The target is a cysteine methyltransferase from Bacteria candidate phyla, or possibly one domain of it.

Target sequence: MKDALARPIVLDLVGQIPKGKVSTYLEVAQAAGAHPRQVGRILHTNTNPERYPCHRVVHADGRTAAGYVFGGPGKQQARLKAEGVTFLGEKVKLRQYLFCFPLEKVKR

Starting nanobody, numbered sequentially along the chain: EVQLLESGGGLVQPGGSLRLSCAASGRLSGLRFMAWFRQAPGKERELVSEIYNDVVTYYADSVKGRFTISRDNSKNTLYLQMNSLKPEDTAVYYCNAIYATSNEYEDYWGQGTLVTVSS

Backbone model:
């Protein structure tokens, strides 16, 4: 699937992640039928962080994105902490904060 | 649903090594996390190490550099390689798995396997 076709799907999924939760590039990719690298590229183009809170998407190891488009990994970490997300060192505790997408987006 | 079976515990001298195994069976497609916990006598159960899908996400500071979590997907088996064992590693070790989808979040636990580190 080309990035342009995946973009509206990926952004819609990211918009579903609640405040105080996170998801991963892997979870978004699986729900969108896309590749994690495509999700990363698409979120790097995000111009509307209020509608599409891409700061709530982290790596599978819980690390923030080096290329977080709104000021890099330190800004992403600060935004997540302001939402009540706790870190162990530089990593989100995924066991506590992971949001999984509704089954309607992932074929039943 | 998901069943977990641990093995590999035993008595070992300080400085020795053990490898724990956890065989998973049942409905495995929704598993997100697998982990090793341990519980020493009189203490609360603590997280030792965790893997999310195929990515190691956690080691307790007390085990870093000595313990290695890994997974063999062809055998649906989680491992904990424990090197340079110390008396304070004595505990019952539990395999844990989390089944998580949009509507389900369920913990599964093994029976535990005892590791005793004693001179």
């Amino acid at each position: 699937m080309k990035d342009a076709l995946a973009r509206p799907i990926v952004l819609d999924l990211v918009g579903q992640i609640p405040k105080g939760k996170v998801s991963t590039y892997l979870e978004v990719a699986q729900a969108a039928g896309a590749h994690p690298r495509q999700v990363g590229r698409i979120l790097h183009t995000n111009t509307n962080p209020e509608r599409y809170p891409c700061h709530r998407v982290v790596h599978a190891d819980g690390r923030t994105a080096a290329g977080y488009v709104f000021g890099g990994p330190g800004k992403q970490q600060a935004r997540l902490k302001a939402e009540g997300v706790t870190f162990l060192g530089e990593k989100v505790k995924l066991r506590q904060y992971l949001f999984c997408f509704p089954l309607e987006k992932v074929k039943r | 649903e998901v069943q977990l079976l641990e093995s590999g515990g035993g008595l070992v001298q300080p400085g020795g090594s053990l490898r724990l195994s956890c065989a998973a069976s049942g409905r495995l497609s929704g598993l997100r996390f697998m982990a090793w916990f341990r519980q020493a006598p009189g203490k609360e159960r603590e997280l030792v190490s965790e893997i999310y899908n195929d990515v190691v996400t956690y080691y307790a500071d007390s085990v870093k550099g000595r313990f290695t979590i890994s997974r063999d997907n062809s055998k649906n088996t989680l491992y904990l390689q424990m090197n340079s064992l110390k008396p304070e590693d004595t505990a019952v070790y539990y395999c844990n798995a989390i089944y998580a989808t949009s509507n389900e979040y369920e913990d599964y636990w093994g029976q535990g396997t005892l590791v005793t580190v004693s001179s």

All structures and binding changes described here are computed by modelling each variant with the target, and none is measured.

## Round 1

The binder edit S102N, in CDR3, is predicted to be tolerated. Asparagine lies against target P102 just as serine does. Nearby, binder N103 reaches target F99 and binder Y105 adds a hydrogen bond to the target L98 backbone, while binder N53 leaves target L26. The starting design remains the running best.

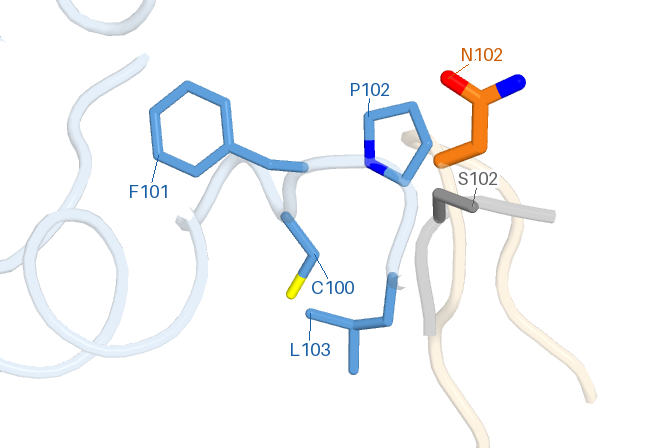
S102N near target C100, F101 and P102, with the old side chain in gray, the new one in orange and target residues in blue. In every panel, a dashed line is a polar contact in that particular model; only those that persist from model to model count as bonds in the text.

## Round 2

Y52D+T57P+Y58M+S102A is predicted to diminish binding and is dropped. The variant cannot be placed reliably, so only the old contacts offer clues. In CDR2, binder Y52 hydrogen-bonds to target T24 and E27 and rests against A60, L94 and L98, while binder T57 and Y58 meet target D61 and L88, respectively. Replacing the Y52 ring with a short acid beside target E27 is a plausible cause, though the other edits may contribute.

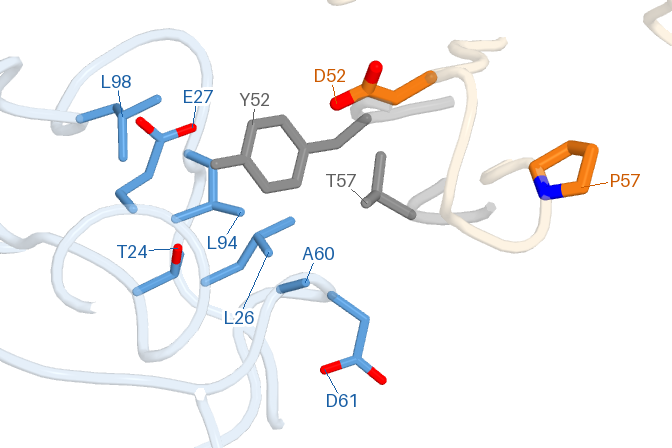
Y52D and T57P with target T24, E27, A60, D61, L94 and L98.

## Round 3

N96Q leaves predicted affinity essentially unchanged. The longer amide in CDR3 keeps the hydrogen bond to target R95, suggesting some latitude in side-chain length here. Binder Y58 loses touch with target L88 at no evident net cost. The edit is not kept.

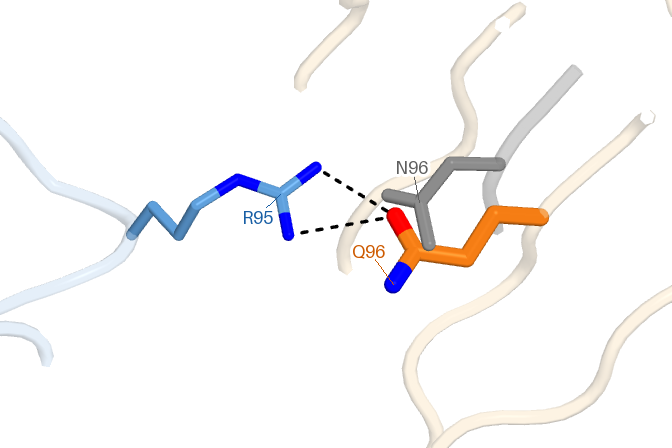
N96Q beside target R95.

## Round 4

With I98M+Y105R, predicted affinity is much higher, and the variant becomes the running best. Both CDR3 positions keep their roles: binder M98 lies against target R95, and binder R105 hydrogen-bonds to that residue's backbone. The new feature is a salt bridge from the unedited binder D107 to target R95. The flexible side chains may let the loop settle more closely around this arginine, but neither edit can be credited separately.

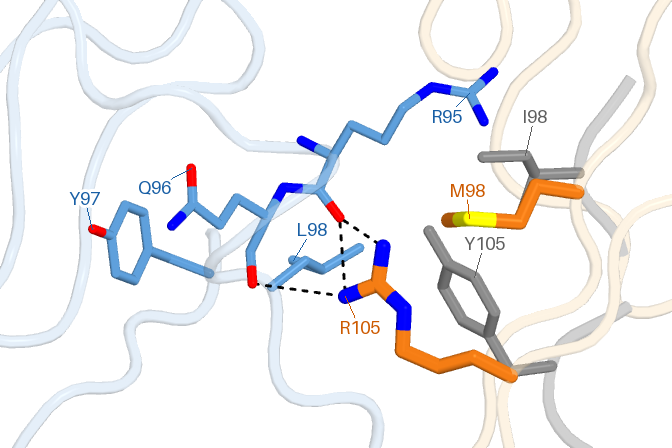
Y105R and I98M with target R95, Q96, Y97 and L98.

## Round 5

A35W+Y52N+V55T+N96Y is predicted to be severely damaging, and the running best stands. No dependable binding mode emerges. The edits remove the binder Y52 ring, make V55 polar where it meets target A60 and D61, and put large aromatics at positions 35 and 96, both near target R95. Lost packing and crowding around the arginine are both possible explanations.

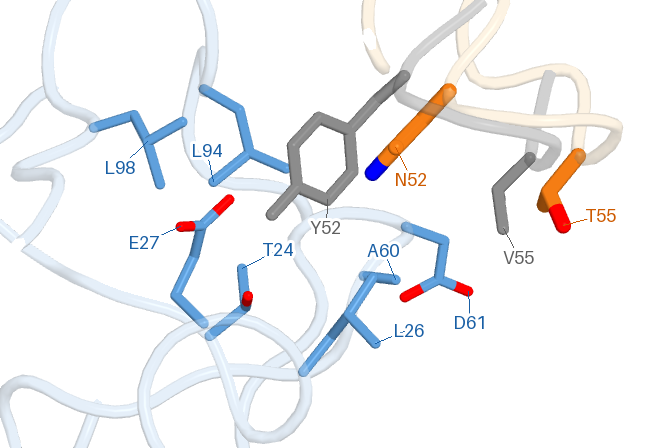
Y52N and V55T, with the variant laid onto the earlier design's pose, near target T24, E27, A60, D61, L94 and L98.

## Round 6

The predicted effect of A100F+T101K is neutral. In CDR3, binder A100 and T101 only graze target C100. The new phenylalanine covers target L98 and C100, whereas the lysine finds no lasting partner. Binder Y52 gains packing with target E27, but binder S102 slips off target P102, so gains and losses may cancel. Neither edit is carried forward.

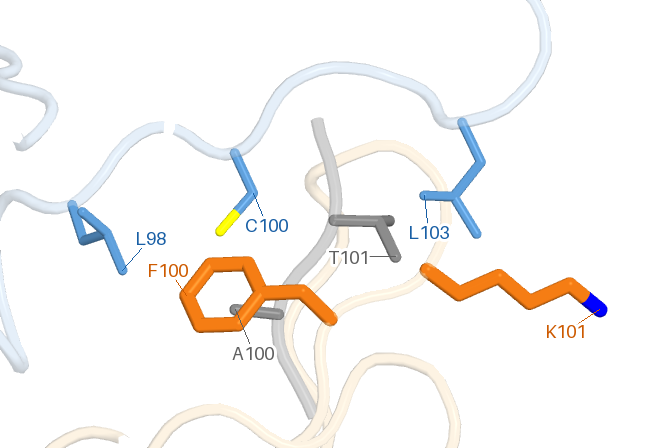
A100F and T101K near target L98, C100 and L103.

## Round 7

N53R+N103T is predicted to boost binding, giving a new running best. Binder N53, in CDR2, simply leans on target L26. Arginine reaches further along that helix, forming a salt bridge with target E27 and a hydrogen bond with Q30. Binder position 103 has no persistent contact before or after. The arginine is thus the more visible explanation, although the pair is not separated.

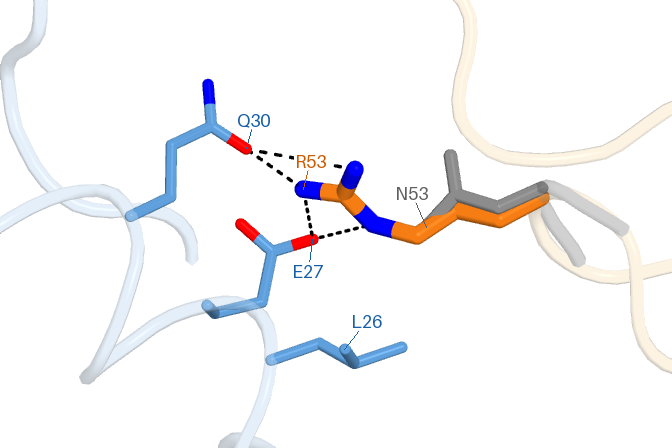
N53R with target L26, E27 and Q30.

## Round 8

Predicted affinity is lower for E50H+R53L, which is discarded. Binder H50 still touches target R95 but lacks the glutamate's salt bridge. Binder L53 lies against target L26 and E27 without the arginine's polar bonds. CDR2 contacts also shift: binder V55 and Y58 disengage, and V56 meets target A60. Either lost charge pair could account for the decline.

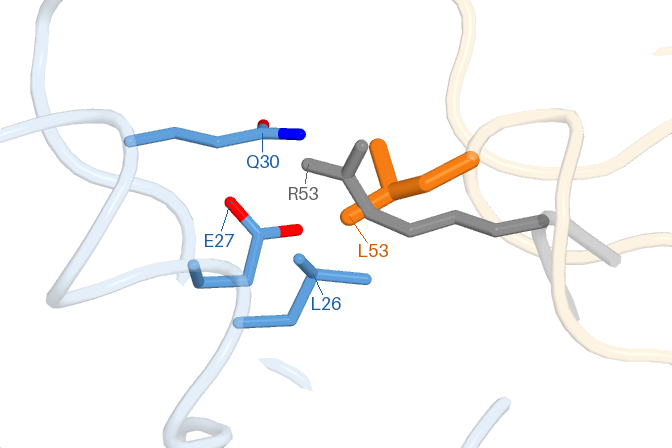
R53L with target L26, E27 and Q30.

## Round 9

R53I alone is predicted to be tolerated, and the running best keeps R53. Isoleucine gives up the bonds to target E27 and Q30 and makes no stable contact in their place. Those bonds therefore appear dispensable, which tempers the reading of round 7 and points toward E50H as the likelier liability in round 8, although leucine and isoleucine need not behave alike.

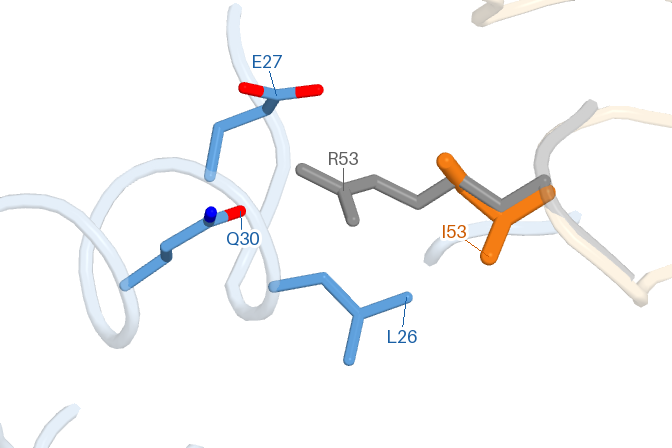
R53I with target L26, E27 and Q30.

## Round 10

For V55N+R105K, the predicted effect is negative. Binder N55 abandons target A60 and D61, which the neighbouring binder V56 takes over. In the running best, binder R105 hydrogen-bonds to the backbone of target R95 and L98; lysine loses these bonds and sits near the like-charged target K21. Positive charge alone may not substitute for arginine's branched hydrogen-bond donors, though the edit at 55 could also be responsible. Both are dropped.

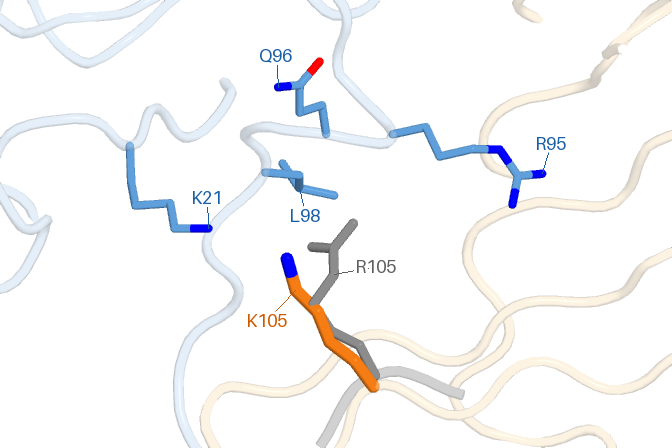
R105K with target K21, R95, Q96 and L98.

## Round 11

V55F+A100W is predicted to be damaging and is not retained. Binder F55 contacts target L26 instead of A60 and D61, where binder V56 again steps in. Binder W100 covers target L98 and C100, but binder R32, E50 and S102 lose packing with target L98, R95 and P102, respectively. One or both bulky rings may disturb the fit of the surrounding loops.

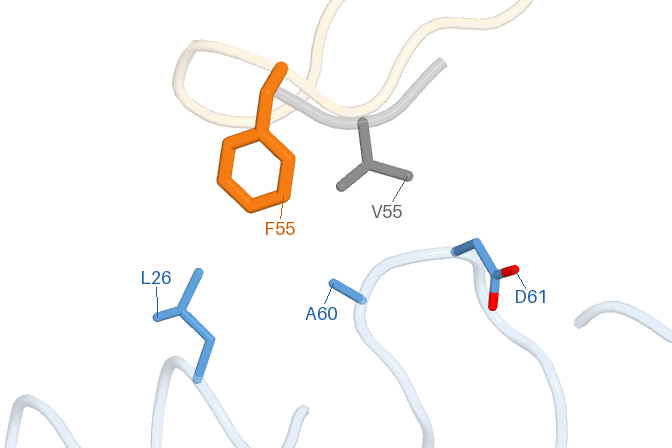
V55F with target L26, A60 and D61.

## Round 12

Predicted affinity is far lower with F33T+Y52F, so the running best is unchanged. The modelling settles on no trustworthy pose. Binder F33, in CDR1, normally lies across target L94, R95 and L98, a surface that threonine is probably too small to cover. Phenylalanine at binder position 52 keeps the ring but lacks the hydroxyl for hydrogen bonding to target T24 and E27. Their separate costs are unknown.

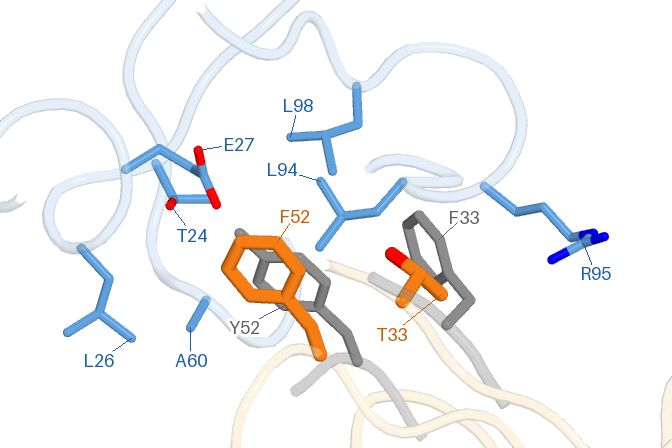
Y52F and F33T with target T24, E27, A60, L94, R95 and L98.

## Round 13

Y52T+R105F is predicted to diminish binding sharply and is set aside. The arrangement of the complex is uncertain. Threonine offers a hydroxyl at binder position 52 but has neither the reach nor the flat surface of tyrosine, and the side chain of binder F105 cannot hydrogen-bond to the target backbone. Anchors in both CDR2 and CDR3 are probably weakened.

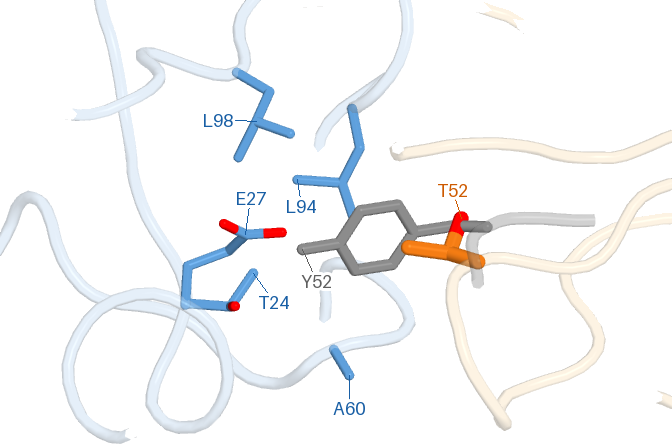
Y52T with target T24, E27, A60, L94 and L98.

## Round 14

A100V is predicted to be advantageous and joins the running best. Where alanine hardly reaches target C100, valine nestles against both L98 and C100. Binder S102 gains contact with target F99 and a backbone-to-backbone hydrogen bond with target C100, and framework F37 meets target R95. A compact branched group seems to fill this space while preserving the contact between binder S102 and target P102, which the aromatic variants of rounds 6 and 11 lose.

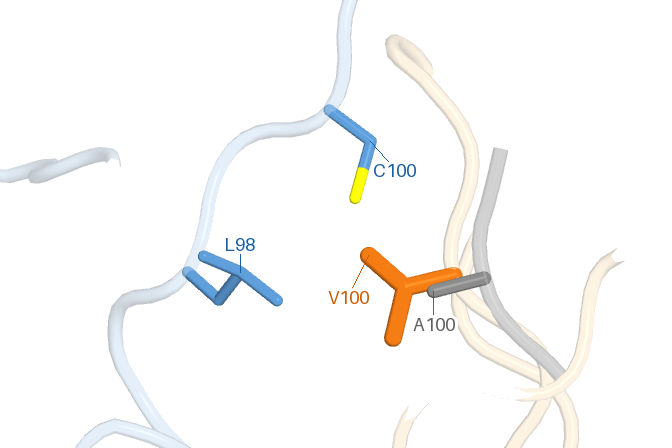
A100V against target L98 and C100.

## Round 15

The predicted effect of F33D+R105I is strongly negative, and no convincing complex is obtained. Aspartate at binder position 33 puts a charge beside target L94 and L98, and the nearby target R95 apparently does not rescue the variant. Isoleucine at binder position 105 cannot reproduce the arginine's hydrogen bonds to the target backbone and may also lose its packing with target Q96. Neither edit is kept.

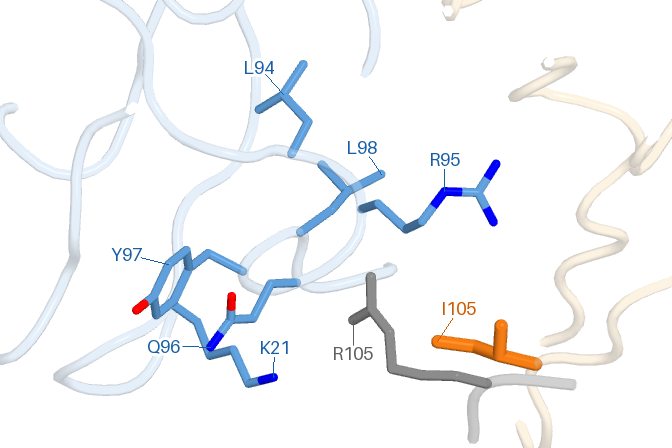
R105I with target K21, L94, R95, Q96 and L98.

## Round 16

E50D+R53L+N96D+R105F gives much lower predicted affinity and is discarded. Binder D50 and D96 each form a salt bridge with target R95, but D50 lacks the glutamate's packing. Binder L53 only brushes target L26, and binder F105 rests on target R95 and L98 without the backbone hydrogen bonds. Extra negative charge around target R95 does not appear to offset these losses, and no single edit can be blamed.

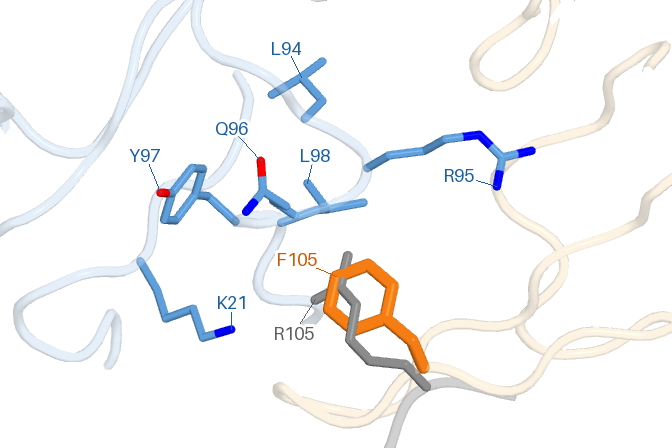
R105F with target K21, L94, R95, Q96 and L98.

## Round 17

S29F+Y99R+S102A+E106V is predicted to boost binding, and all these edits enter the running best. The contacts do not explain the gain. Binder positions 29, 99 and 106 have no consistent target partner before or after, and binder A102 keeps target P102 while losing the contact with F99 and the backbone bond to C100. An indirect effect on loop shape is possible.

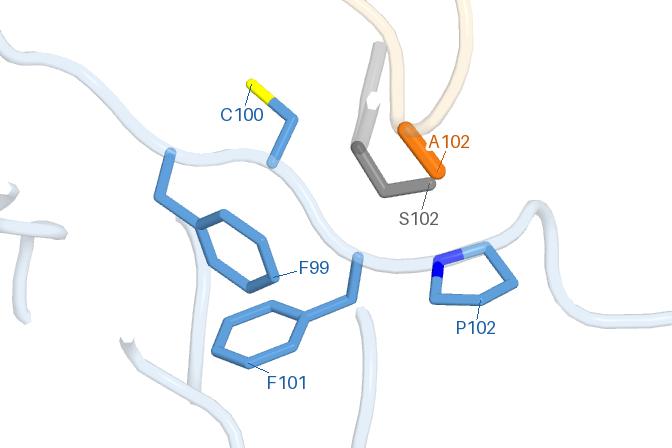
S102A with target F99, C100, F101 and P102.

## Round 18

F33Q is predicted to diminish binding and is not adopted. Glutamine stays against target R95 but loses L94 and L98, and small gains elsewhere, including a restored backbone bond between binder A102 and target C100, do not compensate. This lone edit supports a need for a large nonpolar side chain at binder position 33, consistent with rounds 12 and 15.

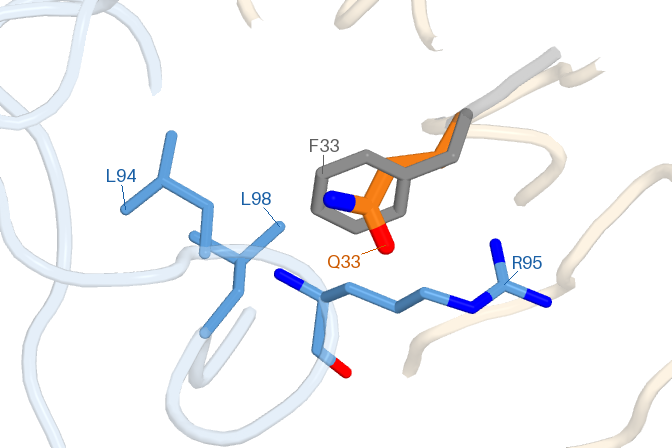
F33Q with target L94, R95 and L98.

## Final design

The overall best is the round 17 design, S29F+N53R+I98M+Y99R+A100V+S102A+N103T+Y105R+E106V. Its interface is modelled with confidence, and its predicted affinity is much higher than that of the starting nanobody.

Final sequence: EVQLLESGGGLVQPGGSLRLSCAASGRLFGLRFMAWFRQAPGKERELVSEIYRDVVTYYADSVKGRFTISRDNSKNTLYLQMNSLKPEDTAVYYCNAMRVTATERVDYWGQGTLVTVSS

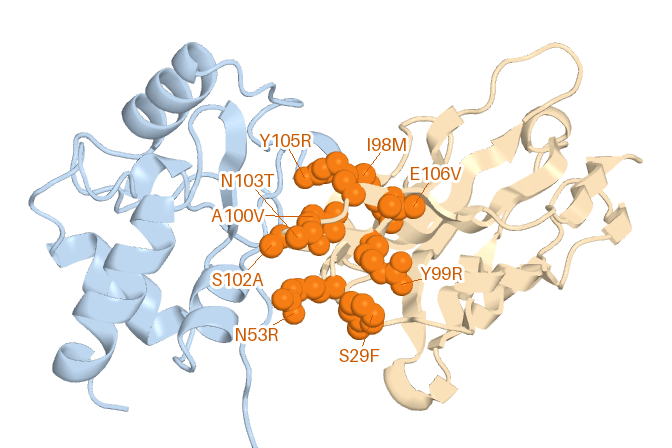
The whole final complex, with the target in pale blue, the binder in pale orange and side chains that differ from the start as orange spheres.

The predictions favor a binder that surrounds target R95: acidic E50 and D107 for salt bridges, an amide at 96 for hydrogen bonding, and F33 and M98 for packing. They also favor binder R105, which bonds to the backbone of target R95 and L98 despite the nearby K21. Its benefit appears together with M98, and every variant replacing it fares worse, though always with other edits.

Beside R95, target L94 and L98 are best served by the rings of binder F33 and Y52, with the tyrosine also hydrogen-bonding to target T24 and E27. The case for F33 rests partly on a single edit, whereas Y52 is only ever changed in combination. At the margins, the predictions favor valine at binder position 100 against target C100 and retention of V55 against target A60 and D61. Binder R32 and R53 pair with target E27, but position 53 also accepts isoleucine, and position 102 accepts several small residues.

The predictions argue against small or polar residues at binder position 33 and, less directly, against replacing Y52 or R105, removing the charge of E50, or combining bulky aromatics at 55 and 100.